User: The target is the molybdopterin synthase sulfur carrier subunit from Actinomycetes.

Target sequence: MQVHFFAAARSAAGTAQLSVPLAELSSATLGALIEHLGQSLEGTTPSGLTLAQVMEQCSFLVNGARSDAQAPLQDTDRVDVLPPFAGG

Starting antibody Fv, with heavy (HC) and light (LC) chains each numbered sequentially: VH: EVQLVESGGDLVKPGGSLKLSCAASRFTDDFVYFSWVRQTPDKRLEWVATIEPIPGEKYYPDSVKGRFTISRDNAKNTLYLQMSSLRSEDTAMYYCARHDSKGMAYWGQGTSVTVSS VL: DVVMTQTPLSLPVSLGDQASISCRSSQSLEDGKGNNILHWYLQKPGQSPKVLMYKVSNRFSGVSDRFSGSGSGTDFTLKISRVEAEDLGVYFCSQDTLLSITFGAGTKLELK

Co-folded model of the target and the binder:
């Protein structure tokens, strides 16, 4: 599947997008993808947050639909990693 | 106090272009997003653009993607909305807003855009 | 896109009444951490919109404790315990992500 990172998630991931085969995941779920991304990408935000830490606050879209950790994935899916608006 | 003032609204013909400006106090606060929202004549609110603080990635709904461009000039504390290929349905009051974890917390007074033959 | 549906569209009241406004979303607004990214705005006559409530139940600075928000998932309610003249105007709910920001059609709170 194609993973797209936005804002702080892009900074922490060190890339705007990444291809992740289902074969690399422990299971074909969004939760397994989130865990894999947090373990495999070692960048940080300018303030020192890891991708795993940033994703604790993120929403996730699977093919444009808000999804939870139990959502099933296919290799053809698009996943968007969306941090909330910050500040205030 | 955060203050925003929009300008550049005008009467334009279909197919025309227009550039809106938004002067903002405290524009350079870190991690601040800015958004443009329009209110159509039926009083509905429609989001039209958002810009990240750095490096300035930009987000648009499909209705304006490819026609509108949001930009910022930090040296001038100014946000812009470049509009092209304008249509009658783009007729609205255009607001800029400082956008944070509490939503669009601060709005300007708006600038009026009319697209008519 | 996430569709936001407000009811009623018009809410005539007398001063001192309790008022209740519903907002429903076509998708869950939960972020998986127990937050619901649902905001309320008030647009008074002749003014721009102003944020009233954020993340369902949090009052913005200067907002009276007569306002309360509740709900989760797809169903949300804004309540005004005792309507005052300064509360009159149009109330909008909204949801926001970096890729999609959508608003309800508005509820006009007006005197009978």
């Amino acid at each position: 599947m194609q993973v797209h990172f936005f804002a702080a998630a892009r900074s922490a991931a060190g890339t705007a997008q990444l291809s992740v085969p289902l074969a690399e995941l422990s299971s074909a779920t969004l939760g397994a993808l989130i865990e894999h991304l947090g373990q495999s990408l070692e960048g940080t935000t300018p303030s020192g947050l890891t991708l795993a830490q940033v994703m604790e606050q993120c929403s996730f879209l699977v093919n444009g639909a808000r999804s939870d950790a139990q959502a099933p994935l296919q290799d053809t899916d698009r996943v968007d990693v969306l941090p909330p608006f910050a500040g205030g | 106090e955060v203050q925003l003032v929009e300008s550049g609204g005008d009467l334009v013909k279909p197919g025309g272009s227009l550039k809106l400006s938004c002067a903002a106090s405290r524009f350079t606060d870190d991690f601040v997003y800015f958004s443009w929202v329009r209110q159509t004549p039926d009083k509905r609110l429609e989001w039209v653009a958002t810009i990240e603080p750095i490096p300035g990635e930009k987000y648009y709904p499909d209705s304006v993607k490819g026609r509108f461009t949001i930009s910022r000039d930090n040296a001038k504390n100014t946000l812009y909305l470049q509009m092209s290929s304008l249509r009658s349905e783009d007729t609205a009051m255009y607001y800029c807003a400082r956008h944070d974890s509490k939503g669009m917390a601060y709005w300007g007074q708006g600038t009026s855009v009319t697209v008519s033959s | 896109d996430v569709v936001m549906t407000q009811t009623p569209l018009s809410l005539p009241v007398s001063l001192g009444d309790q008022a209740s406004i519903s907002c429903r979303s076509s998708q869950s607004l939960e972020d998986g951490k127990g937050n619901n990214i649902l905001h309320w705005y008030l647009q008074k006559p002749g003014q721009s919109p102003k944020v009233l409530m954020y993340k369902v139940s949090n009052r913005f600075s200067g907002v009276s404790d007569r306002f309360s928000g509740s709900g989760s998932g797809t169903d949300f309610t804004l309540k005004i315990s005792r309507v005052e003249a300064e509360d009159l105007g149009v109330y909008f709910c909204s949801q926001d992500t970096l890729l999609s920001i959508t608003f309800g059609a508005g509820t006009k709170l007006e005197l009978k």

All structures and outcomes here are model predictions, untested by experiment.

What does LC L99R do?

Advisor: Computed binding goes down sharply, so the starting design remains the incumbent. LC Leu99, in CDR-L3, rests against target Phe6, Asp80 and Leu82. With arginine, the model cannot place the antibody reliably. A long, charged side chain probably suits this largely hydrophobic patch poorly, despite the nearby aspartate.

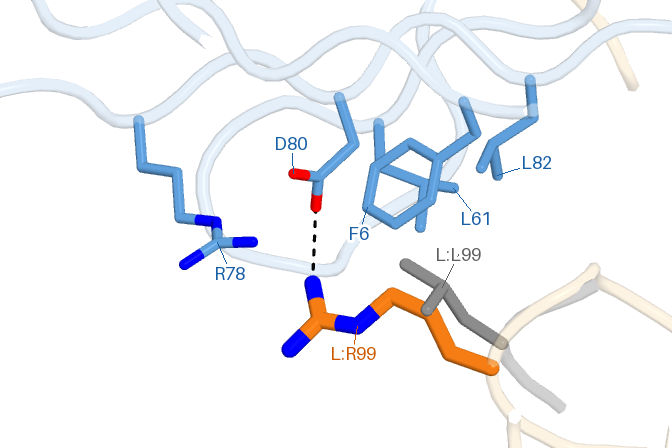
LC L99R near target Phe6, Asp80 and Leu82, with the old side chain gray, the new one orange and target residues blue. Each close-up shows one of several predicted models, with close polar atoms joined by dashes; the text counts only contacts that most of the models share.

User: What about HC E57D?

Advisor: The calculation favors it, and it becomes the incumbent. In CDR-H2, HC Glu57 lies against target Arg10, whereas Asp57 forms a salt bridge with it. The charge is unchanged, so the shorter side chain seems to position the carboxylate better. LC Lys33 also gains contact with target Gln57.

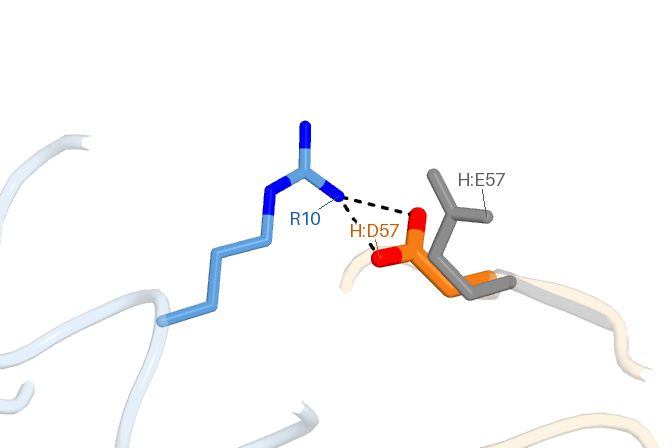
HC E57D beside target Arg10.

User: How does HC P55Y/H99F/K102V fare?

Advisor: Computed binding goes up, and all three swaps carry forward. HC Pro55 in CDR-H2 has no lasting contact, while Tyr55 leans on target Arg10. In CDR-H3, Phe99 keeps histidine's contact with target Phe85 and adds Ala86. HC Val102 gives up lysine's hydrogen bond to the target Gly88 backbone and only grazes Ala86.

The antibody also shifts: HC Phe31 meets target Pro46 and HC Tyr33 engages target Ala7 and Ala8, while HC Tyr59 leaves target Phe6 and HC Asp100 leaves target Gly87 and Gly88. This variant alone cannot assign the gain to any one swap.

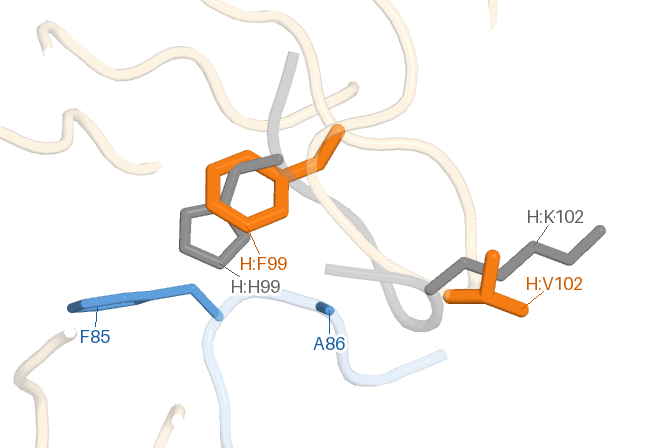
HC H99F/K102V near target Phe85 and Ala86, with the old binder overlaid on the new pose.

User: And HC Y55D?

Advisor: It is far inferior by the score and is dropped. HC Tyr55 lies against target Arg10, but aspartate yields no dependable binding arrangement. An opposite charge is evidently not enough here, which suggests that the broad aromatic surface matters.

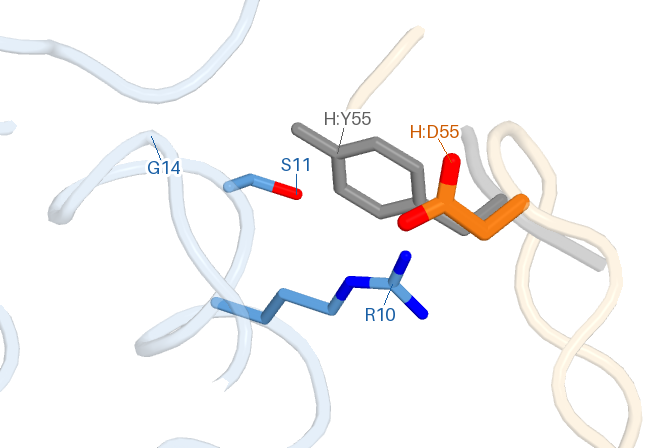
HC Y55D overlaid on the earlier pose, near target Arg10, Ser11 and Gly14.

User: What happens with HC Y55P?

Advisor: This is computed to be strongly unfavorable, so tyrosine stays. With the aromatic ring beside target Arg10 removed, the model again finds no reliable placement. Proline is the starting residue, so the incumbent, with its altered CDR-H3 and shifted pose, appears to depend on HC Tyr55 in a way the earlier designs do not.

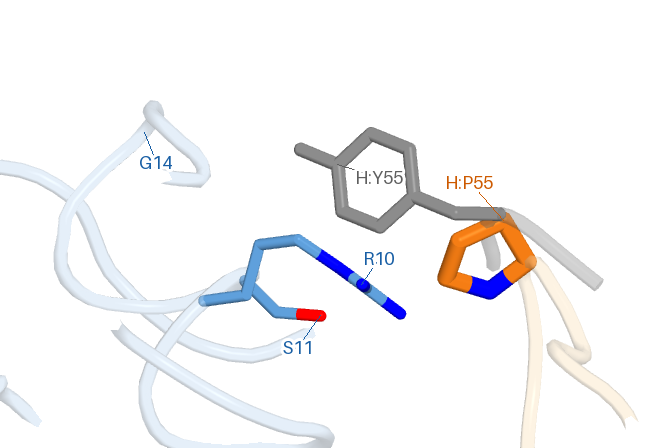
HC Y55P near target Arg10, Ser11 and Gly14.

User: What does LC N35D do?

Advisor: It is superior by the score and becomes the incumbent. LC Asn35 in CDR-L1 only brushes target Glu56, and Asp35 has no persistent contact. Nearby, LC Gly32 and Lys33 gain backbone-to-backbone hydrogen bonds with target Glu56, and LC Leu98 meets target Ser59. Hydrogen bonds from LC Glu30 to target Arg66 and LC Lys55 to target Gln57 disappear. The benefit may be indirect, through the way the loop sits.

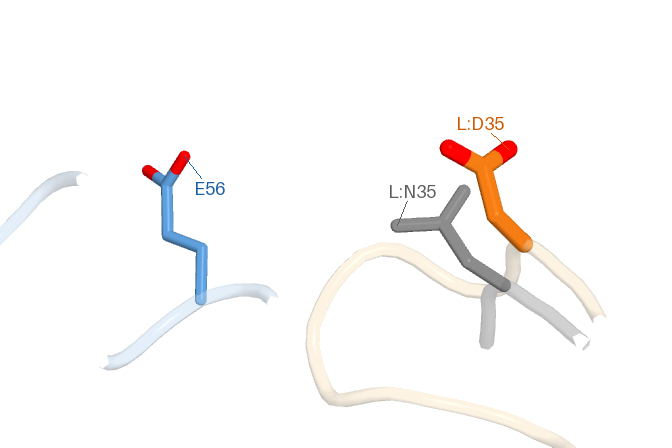
LC N35D beside target Glu56.

User: How about LC I37T/S100K?

Advisor: The calculation strongly disfavors the pair, and neither is kept. LC Ile37 in CDR-L1 skims target Pro84, and LC Ser100 in CDR-L3 skims target Phe85; neither replacement holds a contact. Although LC Glu30 regains its bond to target Arg66, packing is lost between HC Trp47 and target Phe85, HC Tyr59 and target Ala7, and LC Asp96 and target Pro84. The swaps may unsettle neighboring residues, but their effects cannot be separated.

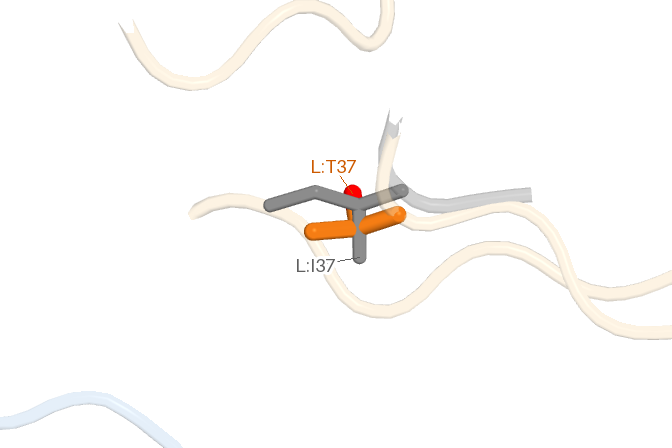
LC I37T, with the old binder overlaid on the new pose and no target residue close enough to draw.

User: And LC T97I?

Advisor: Computed binding goes down, leaving the incumbent in place. LC Thr97 in CDR-L3 lightly touches target Ser59 and Arg66. Isoleucine also reaches target Leu82, Pro83 and Pro84, but only faintly. Meanwhile HC Tyr59, LC Asp96 and LC Leu98 lose their packing against target Ala7, Pro84 and Ser59, respectively. The glancing contacts apparently fail to repay those losses.

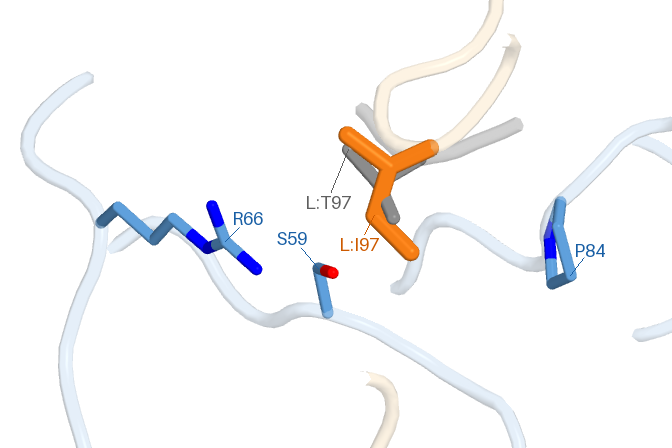
LC T97I near target Ser59, Arg66 and Pro84.

User: What comes of HC Y33V/F99W together with LC S28V?

Advisor: The variant is far inferior by the score and is discarded. In CDR-H1, Val33 keeps contact with target Phe85 but loses tyrosine's packing against Ala7 and hydrogen bond to the Ala8 backbone. HC Trp99 retains target Phe85 but loses Ala86. In CDR-L1, Val28 lacks the backbone hydrogen bond that serine makes to target Arg66.

The pose moves, giving HC Asp30 hydrogen bonds to target Thr45 and Ser47 while separating HC Trp47 from target Phe85. No single swap can be blamed.

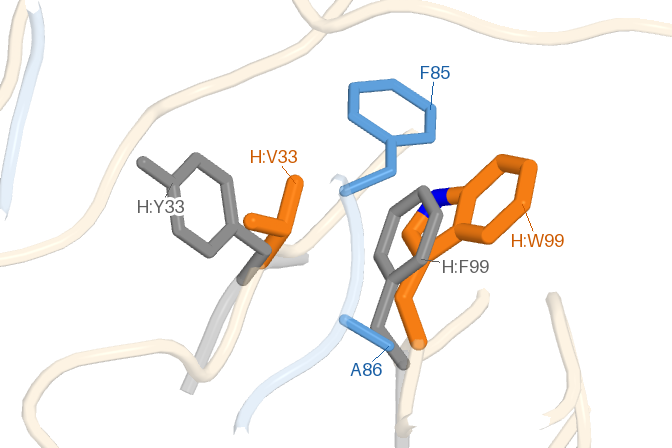
HC Y33V/F99W near target Phe85 and Ala86, with the old binder overlaid on the new pose.

User: What does LC L99R do in the present incumbent?

Advisor: Computed binding again goes down steeply, and leucine stays. LC Leu99 now nestles against target Phe6, Leu82 and Phe85, whereas arginine meets Ala86 in a displaced pose. HC Tyr33 loses its hold on target Ala7 and Ala8, and new HC Asp30 contacts do not compensate. Two backgrounds now suggest that this patch prefers a nonpolar side chain.

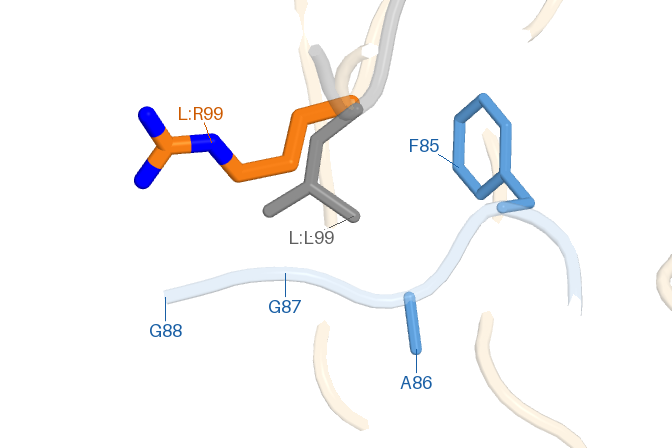
LC L99R near target Phe85, Ala86, Gly87 and Gly88, with the old binder overlaid on the new pose.

User: How does HC F31G with LC G32L fare?

Advisor: The pair is computed to be favorable and joins the incumbent. In CDR-H1, Gly31 reduces phenylalanine's packing against target Pro46 to a faint touch. In CDR-L1, Leu32 keeps glycine's backbone hydrogen bond with target Glu56 and adds packing against target Ile34, Glu56 and Phe60.

LC Asp31 also meets target Glu56, and LC Lys55 and Leu98 gain hydrogen bonds to target Gln57 and Ser59, although LC Lys33 loses its backbone bond. Leucine's added hydrophobic contact is a plausible cause, but neither swap is tested alone.

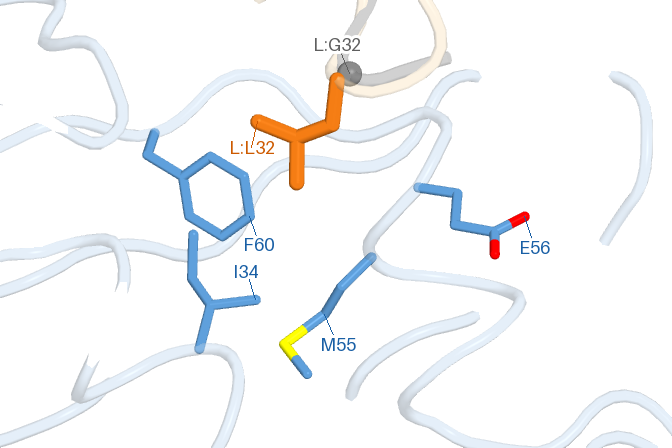
LC G32L among target Ile34, Met55, Glu56 and Phe60.

User: What about LC T97I on this background?

Advisor: Computed binding is about level, so threonine is retained. Both residues merely graze target Ser59 and Arg66. Hydrogen bonds appear from LC Gln27 and Glu30 to target Arg66 and from LC Lys33 to target Glu56, without net benefit. The earlier penalty seems to depend on context, though isoleucine helps in neither setting.

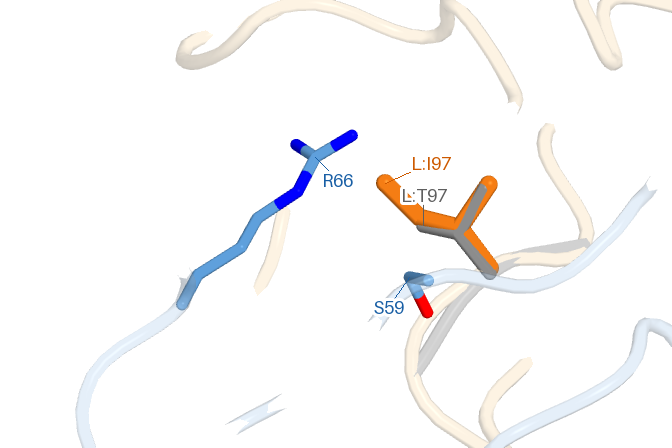
LC T97I beside target Ser59 and Arg66.

User: And LC D31N?

Advisor: The calculation has no clear preference, and the incumbent stands. LC Asp31 in CDR-L1 sits against target Glu56 and Gln57. Asparagine stays against Gln57 and hydrogen-bonds to it and to the Glu56 backbone, while LC Leu98 trades packing against target Ser59 for Leu82. The new hydrogen bonds may do little more than replace bonds to water.

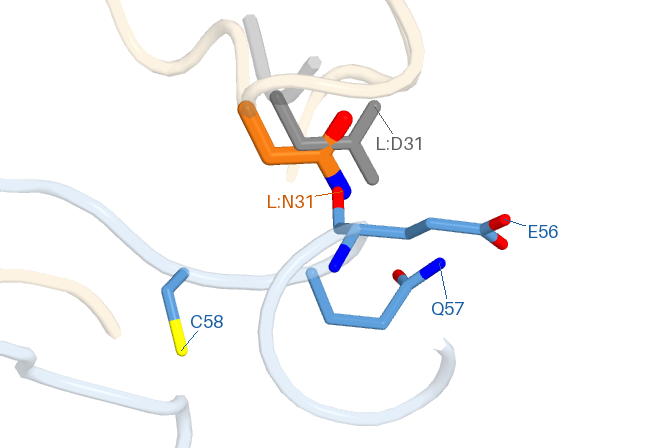
LC D31N near target Glu56, Gln57 and Cys58.

User: What does HC Y33R do?

Advisor: It is roughly tied by the score and is not adopted. Arginine preserves the contact with target Phe85, but exchanges tyrosine's contacts at Ala7 and Ala8 for hydrogen bonds to the target Phe85 and Gly87 backbones. HC Asp57 also gains packing against target Arg10. This looks like an even trade between two large side chains that can both pack and donate hydrogen bonds.

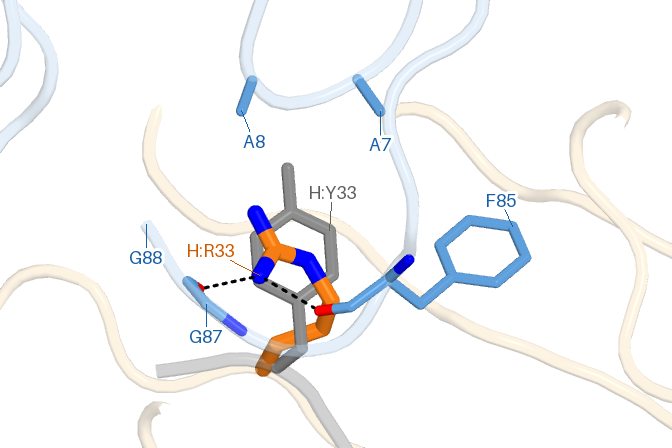
HC Y33R near target Ala7, Ala8, Phe85 and Gly87.

User: How about LC S100A?

Advisor: It is computed to be about neutral, so serine remains. Either residue makes only glancing contact with target Phe85, suggesting that the hydroxyl contributes little.

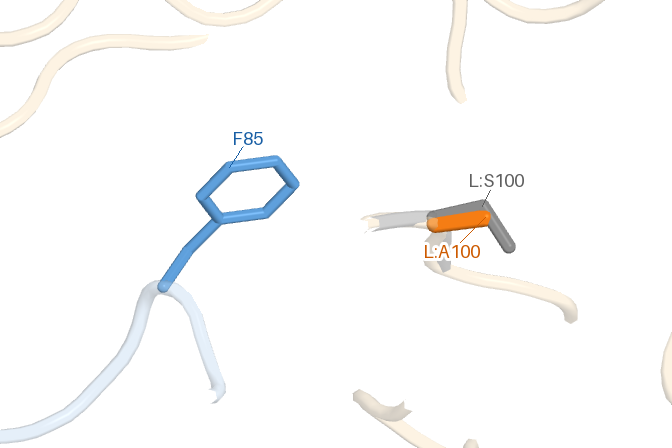
LC S100A beside target Phe85.

User: Which design is best overall, and what does this target want from a binder?

Advisor: The incumbent carrying HC F31G/P55Y/E57D/H99F/K102V and LC G32L/N35D is far superior to the start by the score, and its interface is predicted with confidence.

Its sequence: VH: EVQLVESGGDLVKPGGSLKLSCAASRFTDDGVYFSWVRQTPDKRLEWVATIEPIYGDKYYPDSVKGRFTISRDNAKNTLYLQMSSLRSEDTAMYYCARFDSVGMAYWGQGTSVTVSS VL: DVVMTQTPLSLPVSLGDQASISCRSSQSLEDLKGDNILHWYLQKPGQSPKVLMYKVSNRFSGVSDRFSGSGSGTDFTLKISRVEAEDLGVYFCSQDTLLSITFGAGTKLELK

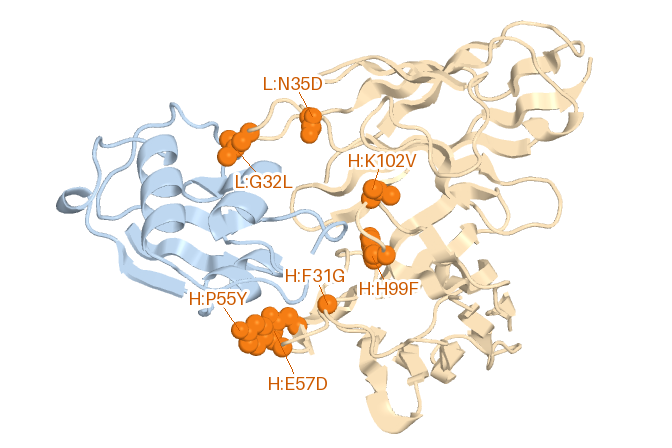
The whole final complex, with the target pale blue, the binder pale orange and side chains that differ from the start as orange spheres.

The predictions favor aromatic and nonpolar surfaces around target Phe85, supplied by HC Tyr33, Trp47, Thr50, Tyr59 and Phe99 and LC Leu99 and Ile101. LC Leu99 also covers target Phe6 and Leu82, while LC Asp96 and HC Ser101 hydrogen-bond to the backbone of the target's tail.

At target Arg10, they favor a short acid at HC 57 and an aromatic ring at HC 55. Around target Glu56, they favor backbone hydrogen bonding from CDR-L1, with aspartate at LC 35 and probably leucine at LC 32, which reaches target Ile34 and Phe60.

They argue against arginine at LC 99, aspartate or proline in place of HC Tyr55, and combinations that loosen the packing around target Phe85 and Ala7. Extra hydrogen bonds at LC 31 and extra bulk at LC 97 bring no predicted gain.